# Reshaping a minibinder against KstR2

A tyrosine sits among the hydrophobic and polar side chains of a helical site on KstR2, an HTH-type transcriptional repressor from Bacillota. Facing it is a 63-residue minibinder with two helices joined by a loop.

Target: MTRKEQKEERRKQILVTALELFVTRGYYDTKISDIAEAVPMSVGLLFHYFESKEVLLQELIKMGAKGTRAAKMTSEIPPDVFLKVFLGQMFSYAKEQPWVFQMFVLMGQTRKAGMPEEARKIASSLDTISSTTRLIKEGQKSGVFRKGDATLMAKCFWASVQGIMEEMALDKNMKAPDPEWIVGLLNGDGSR

Starting binder: MSRRIRALERLVRRLERAIESRENLKKFFNDSDFDYFALEFQIRLLRRLKRVAERMIRKLRRQ

In silico complex, binder last:
Amino acid sequence: MTRKEQKEERRKQILVTALELFVTRGYYDTKISDIAEAVPMSVGLLFHYFESKEVLLQELIKMGAKGTRAAKMTSEIPPDVFLKVFLGQMFSYAKEQPWVFQMFVLMGQTRKAGMPEEARKIASSLDTISSTTRLIKEGQKSGVFRKGDATLMAKCFWASVQGIMEEMALDKNMKAPDPEWIVGLLNGDGSR
Amino acid sequence: MSRRIRALERLVRRLERAIESRENLKKFFNDSDFDYFALEFQIRLLRRLKRVAERMIRKLRRQ
Repeated sequence: MTRKEQKEERRKQILVTALELFVTRGYYDTKISDIAEAVPMSVGLLFHYFESKEVLLQELIKMGAKGTRAAKMTSEIPPDVFLKVFLGQMFSYAKEQPWVFQMFVLMGQTRKAGMPEEARKIASSLDTISSTTRLIKEGQKSGVFRKGDATLMAKCFWASVQGIMEEMALDKNMKAPDPEWIVGLLNGDGSR
Repeated sequence: MSRRIRALERLVRRLERAIESRENLKKFFNDSDFDYFALEFQIRLLRRLKRVAERMIRKLRRQ
């Protein structure tokens, strides 16, 4: 293993450890010394990699933001099918890579009031609600999704996903719910 | 019907190119890099969407 590979491995160890502590204990209740102890490494060595807890948070949020870009809608696939496939892949992948659940949770938590301003800006730059609103409107036109305020429906949908991801991050043995249960929040009655 | 099948076939080719592009980019990252895992997630998602499109084509051709 080269020096470059060793440095990247150490960097990853710090980020994964910080991510877990931020999600399970809370950002403000986690000290740099807690992260150093959990890796484990000295506090001095940790500061060699990251200047501060806030820089750690910003780096995690930037990485989470990168991971969602490919999920743009494809117009030929029905919106309900797209959302089910997306959630199924997200749950499946996160069972293999548990830090994915934690990253999703941290992204959502970072948008809340009281979180550091620069991290909030990065987390809030995602257009998840807007893009989902567009999908919901398309499904409403086709009759796949129920009538209603599409923006509120998108917010309810993602609030449900956020809660599920938080539970799965805390309970590693929890089975992923069927995506149909969650997308069903949006479904119209075919008789309507 | 053949218009819808042709649109889905174009989508499949677009998904194939997107997968290939990401597989090539993934070669520049090792598996200790979060970018590797982001590309891995994207590739798996694109493959699932491709399979959905292919199933839709098969269903339409049987009608």

Nothing here is measured; structures and outcomes alike are computed. Each trial makes substitutions in the working design, the best binder so far, and is compared with it.

## Trial 1: R to N at position 44, L to R at position 45

Problem: In helix 2, binder R44 lies against target Q89 and Y93 and pairs with E96, while binder L45 touches target V85, F86 and Q89. What happens when the charge moves one place along?

Solution: The variant is predicted to bind much worse. N44 hydrogen-bonds to target Q89, but the salt bridge is gone, and R45 brings charge against target F86. Either could be costly.

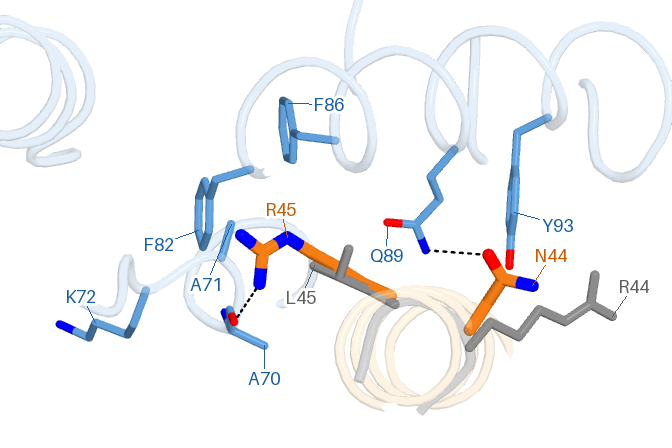
Substitutions at binder positions 44 and 45 near target F86, Q89 and Y93, with old side chains gray, new ones orange and target residues blue. In every panel, a dashed line is a polar contact in that particular model; the text follows the consensus of the predictions, so the two can differ.

## Trial 2: S to K at position 32, R to M at position 44

Problem: Binder loop residue S32 grazes target E9 and K12. Can methionine stand in for R44 beside target E96?

Solution: This is a poorer predicted binder. K32 remains peripheral, and M44 still touches target Q89 and Y93, so the missing salt bridge is the likely cause.

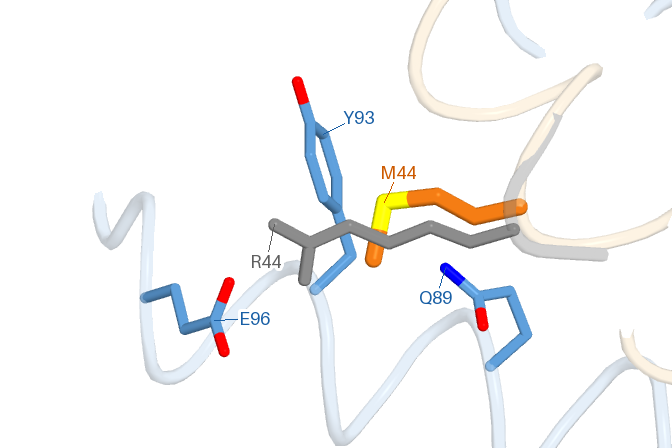
R to M at position 44, near target Q89, Y93 and E96.

## Trial 3: F to M at position 34, R to N at position 44, L to M at position 45

Problem: Binder F34, in helix 2, contacts target V16, M63 and W99. Can methionines replace it and L45 while R44 shortens?

Solution: A much weaker binder is expected. M34 loses target V16, M45 trades Q89 for F82, and N44 hydrogen-bonds to Y93 without reaching E96. The blame cannot be apportioned.

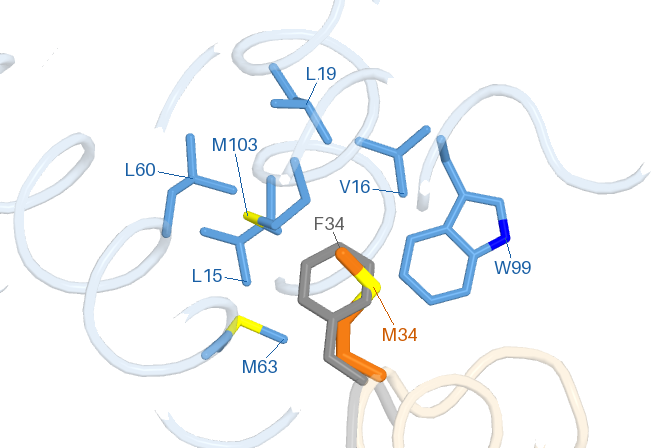
F to M at position 34, near target V16, M63 and W99.

## Trial 4: A to V at position 38, R to Q at position 44, V to A at position 52

Problem: Along helix 2, binder A38 brushes target G67, and binder V52 brushes target V81 and V85. What follows from resizing both and neutralizing R44?

Solution: The combination is predicted to be strongly deleterious. V38 meets target K66, but A52 adds little and Q44 hardly reaches target Q89 or Y93. Losing the arginine's length and charge probably matters.

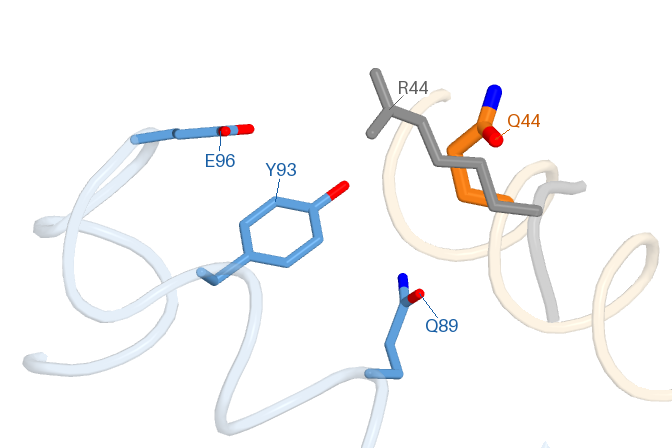
R to Q at position 44, near target Q89, Y93 and E96.

## Trial 5: E to D at position 40, L to A at position 45

Problem: Binder E40 rests on target Y93, and binder L45 on target V85, F86 and Q89. What does shortening both do?

Solution: The design is predicted to bind far worse. D40 hydrogen-bonds to target Y93, but A45 falls short of F86, probably leaving hydrophobic space unfilled.

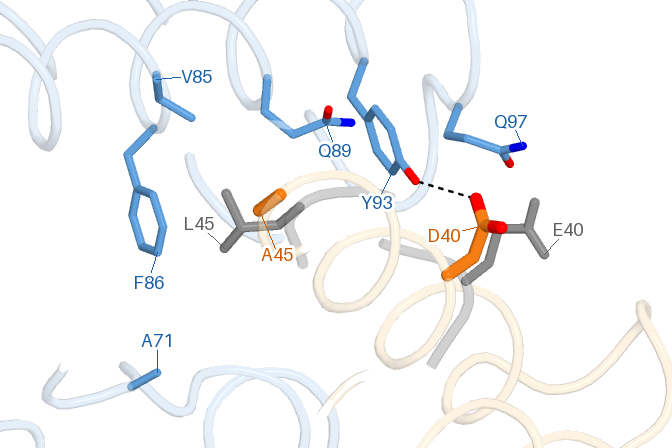
Substitutions at binder positions 40 and 45, near target V85, F86 and Y93.

## Trial 6: F to M at position 37, L to E at position 45

Problem: Binder F37 touches target Y93, Q97 and W99, two helical turns from L45. How does the site take methionine and glutamate here?

Solution: Predicted binding is much poorer, and the complex is too uncertain to assign contacts. Placing a carboxylate beside target V85 and F86 is a plausible penalty.

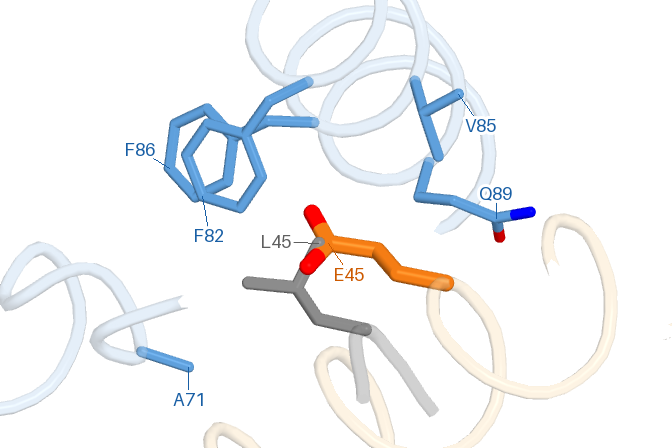
L to E at position 45, near target F82, V85 and F86.

## Trial 7: S to W at position 32, A to T at position 38

Problem: Binder S32 and A38 only skim the target, at E9 and K12 and at G67 respectively. What does extra bulk do?

Solution: The variant is expected to be a weaker binder. W32 reaches target E8 and K12, and T38 meets G67, while binder L11 loses target T74. These contacts offer no clear explanation.

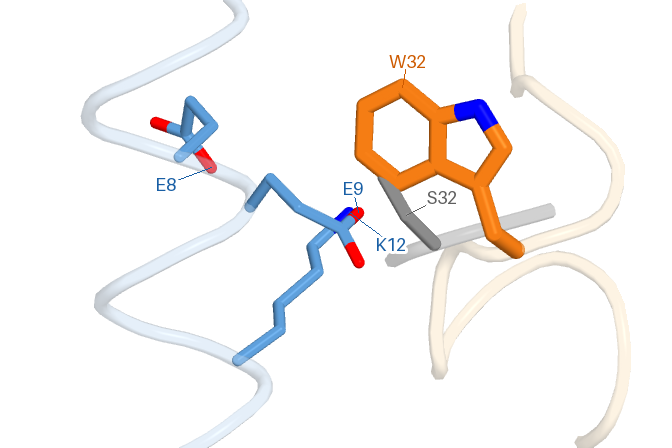
S to W at position 32, near target E8, E9 and K12.

## Trial 8: A to G at position 7, L to I at position 8, L to M at position 49

Problem: In helix 1, binder A7 grazes target E76 and binder L8 leans on it. In helix 2, L49 contacts target I77, F82 and V85. Do modest substitutions matter?

Solution: Together they are predicted to be deleterious. Contacts with target E76 persist, but M49 loses V85. Looser packing or a glycine-weakened helix may be responsible.

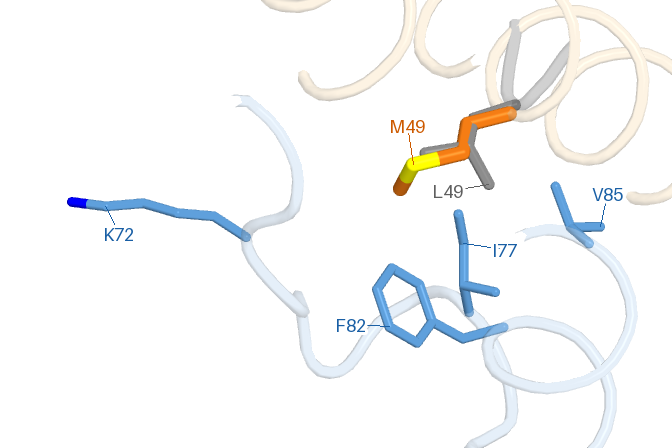
L to M at position 49, near target I77, F82 and V85.

## Trial 9: L to G at position 11, D to E at position 35

Problem: Binder L11 touches target T74 and I77, and binder D35 forms a salt bridge with target K66. How does the pair fare?

Solution: It is predicted to bind better and becomes the working design. Both old interactions vanish, but binder S32 gains a hydrogen bond and D33 a salt bridge, each to target K12. The binder may settle differently, though neither substitution can be credited alone.

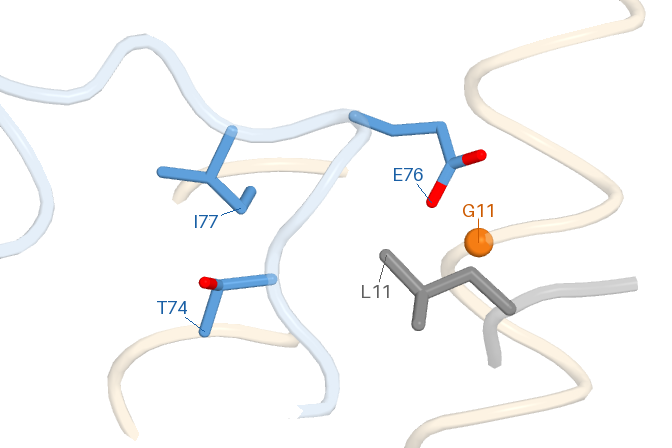
L to G at position 11, near target T74, E76 and I77.

## Trial 10: F to L at position 34, R to Q at position 48

Problem: Binder F34 now contacts target M63, W99, V100 and M103. Binder R48 touches target V85 and hydrogen-bonds to Q89. Will smaller side chains serve?

Solution: A poorer predicted binder results. L34 loses target V100 and M103, and Q48 loses the hydrogen bond. The ring probably fills its hydrophobic patch more fully.

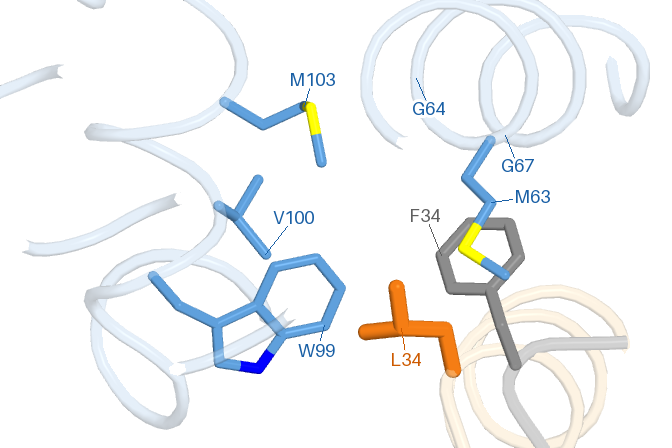
F to L at position 34, near target M63, W99, V100 and M103.

## Trial 11: R to K at position 14, F to L at position 41, R to S at position 48

Problem: Binder R14 pairs with target E76, R48 bonds to target Q89, and F41 nestles among target F86, Q89, M90, Y93 and F104. What if all three shrink?

Solution: The design is expected to be a far weaker binder. S48 still bonds to target Q89, but K14 loses the salt bridge and L41 loses F86 and M90. An underfilled aromatic pocket likely contributes.

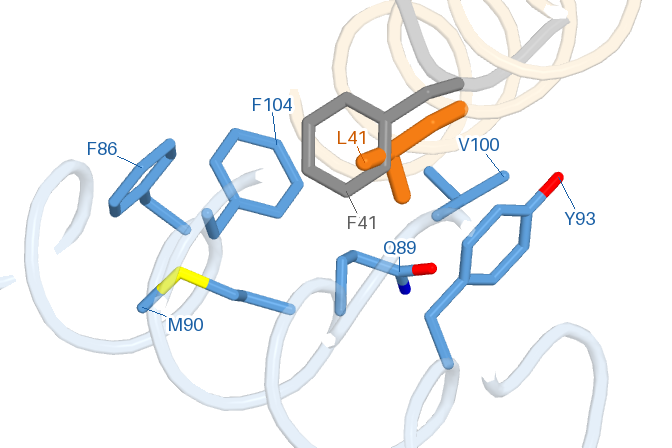
F to L at position 41, near target F86, M90, Y93 and F104.

## Trial 12: D to Q at position 33, F to M at position 41, L to Q at position 45

Problem: Binder D33 pairs with target K12 but sits near the like-charged E8. Binder F41 and L45 share target F86. What is the net effect?

Solution: The set is predicted to be strongly deleterious. Q33 sheds both repulsion and salt bridge, M41 touches only target G67 and Y93, and Q45 loses V85. Weakened hydrophobic packing probably plays a part.

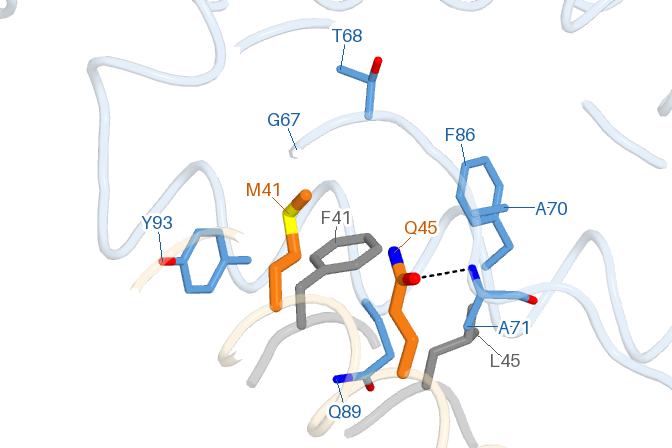
Substitutions at binder positions 41 and 45, near target G67, F86 and Y93.

## Trial 13: G to R at position 11, R to L at position 44

Problem: Binder G11 scarcely meets target E76, while R44 pairs with target E96. Is an arginine worth as much in helix 1?

Solution: This variant is predicted to bind much worse. R11 hydrogen-bonds to the backbone of target E76, but L44 loses E96 and nearly leaves Q89 and Y93, again suggesting that position 44 needs its arginine.

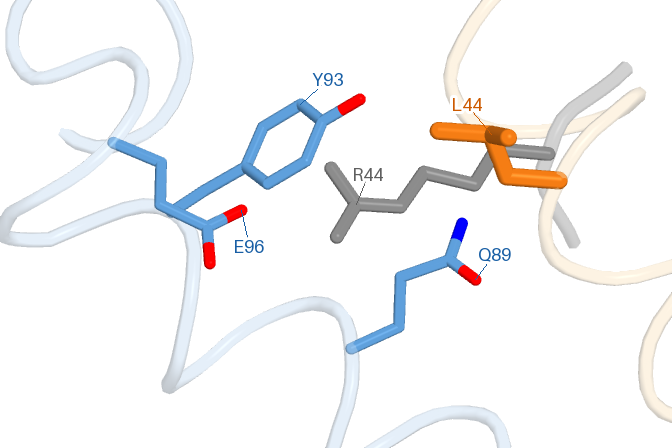
R to L at position 44, near target Q89, Y93 and E96.

## Trial 14: A to R at position 7, Q to E at position 42, L to A at position 46

Problem: All three make only glancing contact: binder A7 with target E76, Q42 with target G67 and R69, and L46 with target A71. Can such positions matter?

Solution: The result is expected to be a stronger binder and is carried forward. R7 forms a salt bridge with target E76, while E42 and A46 remain marginal. The new charge pair is a plausible reason, though it is not tested alone.

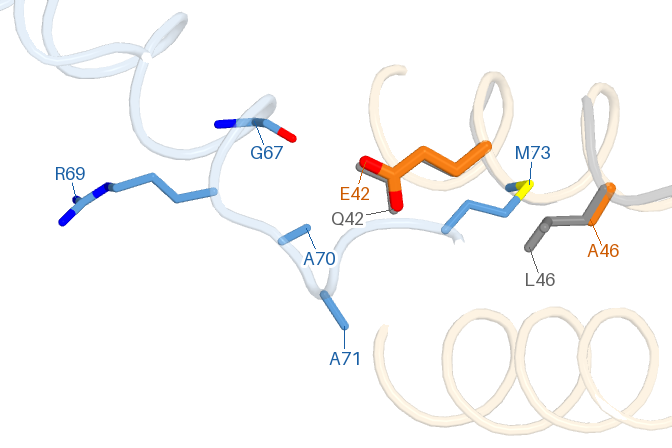
Substitutions at binder positions 42 and 46, near target G67, R69, A71 and M73.

## Trial 15: Y to W at position 36, F to N at position 37

Problem: Binder Y36 has no lasting target contact, and F37 lies against target Q97 and W99. What does changing these rings do?

Solution: The pair is predicted to be neutral, and the working design stays. W36 remains free, while N37 hydrogen-bonds to target Q97, perhaps offsetting the lost packing.

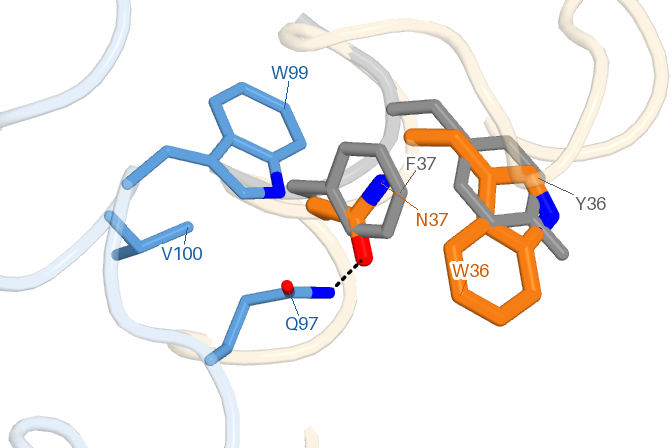
Substitutions at binder positions 36 and 37, near target Q97 and W99.

## Trial 16: L to I at position 15, F to M at position 34, V to W at position 52

Problem: Binder L15 touches target M73, V52 touches target V81, and F34 covers the patch around target W99. How does redistributing hydrophobic bulk fare?

Solution: It is predicted to bind worse. W52 adds target I77 and P78, but I15 loosens and M34 loses target V100 and M103, consistent with a preference for phenylalanine.

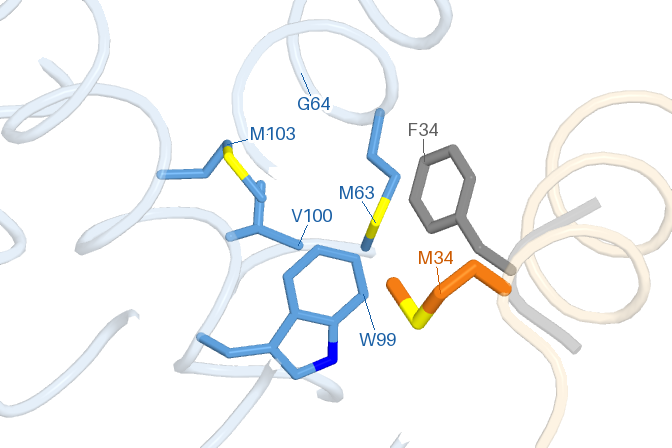
F to M at position 34, near target M63, W99, V100 and M103.

## Trial 17: A to I at position 18, N to V at position 30

Problem: Binder A18, in helix 1, has no stable target contact, and loop residue N30 grazes target K12. What do branched hydrophobic side chains do here?

Solution: Predicted binding is about unchanged, so neither is kept. I18 reaches target M73 and V30 meets E5 and E8, but binder F34 loses target V100 and M103. Gains and losses may cancel.

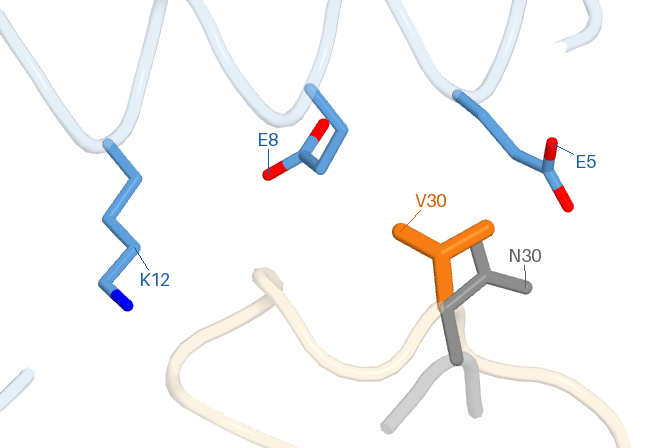
N to V at position 30, near target E5, E8 and K12.

## What KstR2 wants from a binder

The best design comes from trial 14 and is a better predicted binder than the start, carrying R7, G11, E35, E42 and A46.

Final binder: MSRRIRRLERGVRRLERAIESRENLKKFFNDSDFEYFALEFEIRLARRLKRVAERMIRKLRRQ

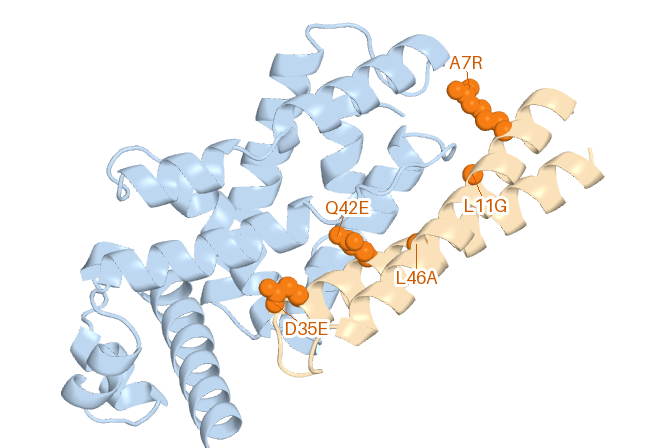
The final complex, with the target pale blue, the binder pale orange and side chains that differ from the start as orange spheres.

The predictions favor a hydrophobic face on binder helix 2: phenylalanine at 34 against target M63, W99, V100 and M103, phenylalanine at 41 among target F86, M90, Y93 and F104, and leucines at 45 and 49 against target V85 and its neighboring phenylalanines. Binder position 37 appears to accept a polar side chain.

Around that face, they favor complementary charges: binder R44 with target E96, binder R7 and R14 with target E76, and binder D33 with target K12.

They disfavor replacing binder R44 or L45, giving up the rings at 34 and 41, and counting on extra peripheral bulk. Because every trial combines substitutions, these preferences are inferences, best supported at positions 44 and 45.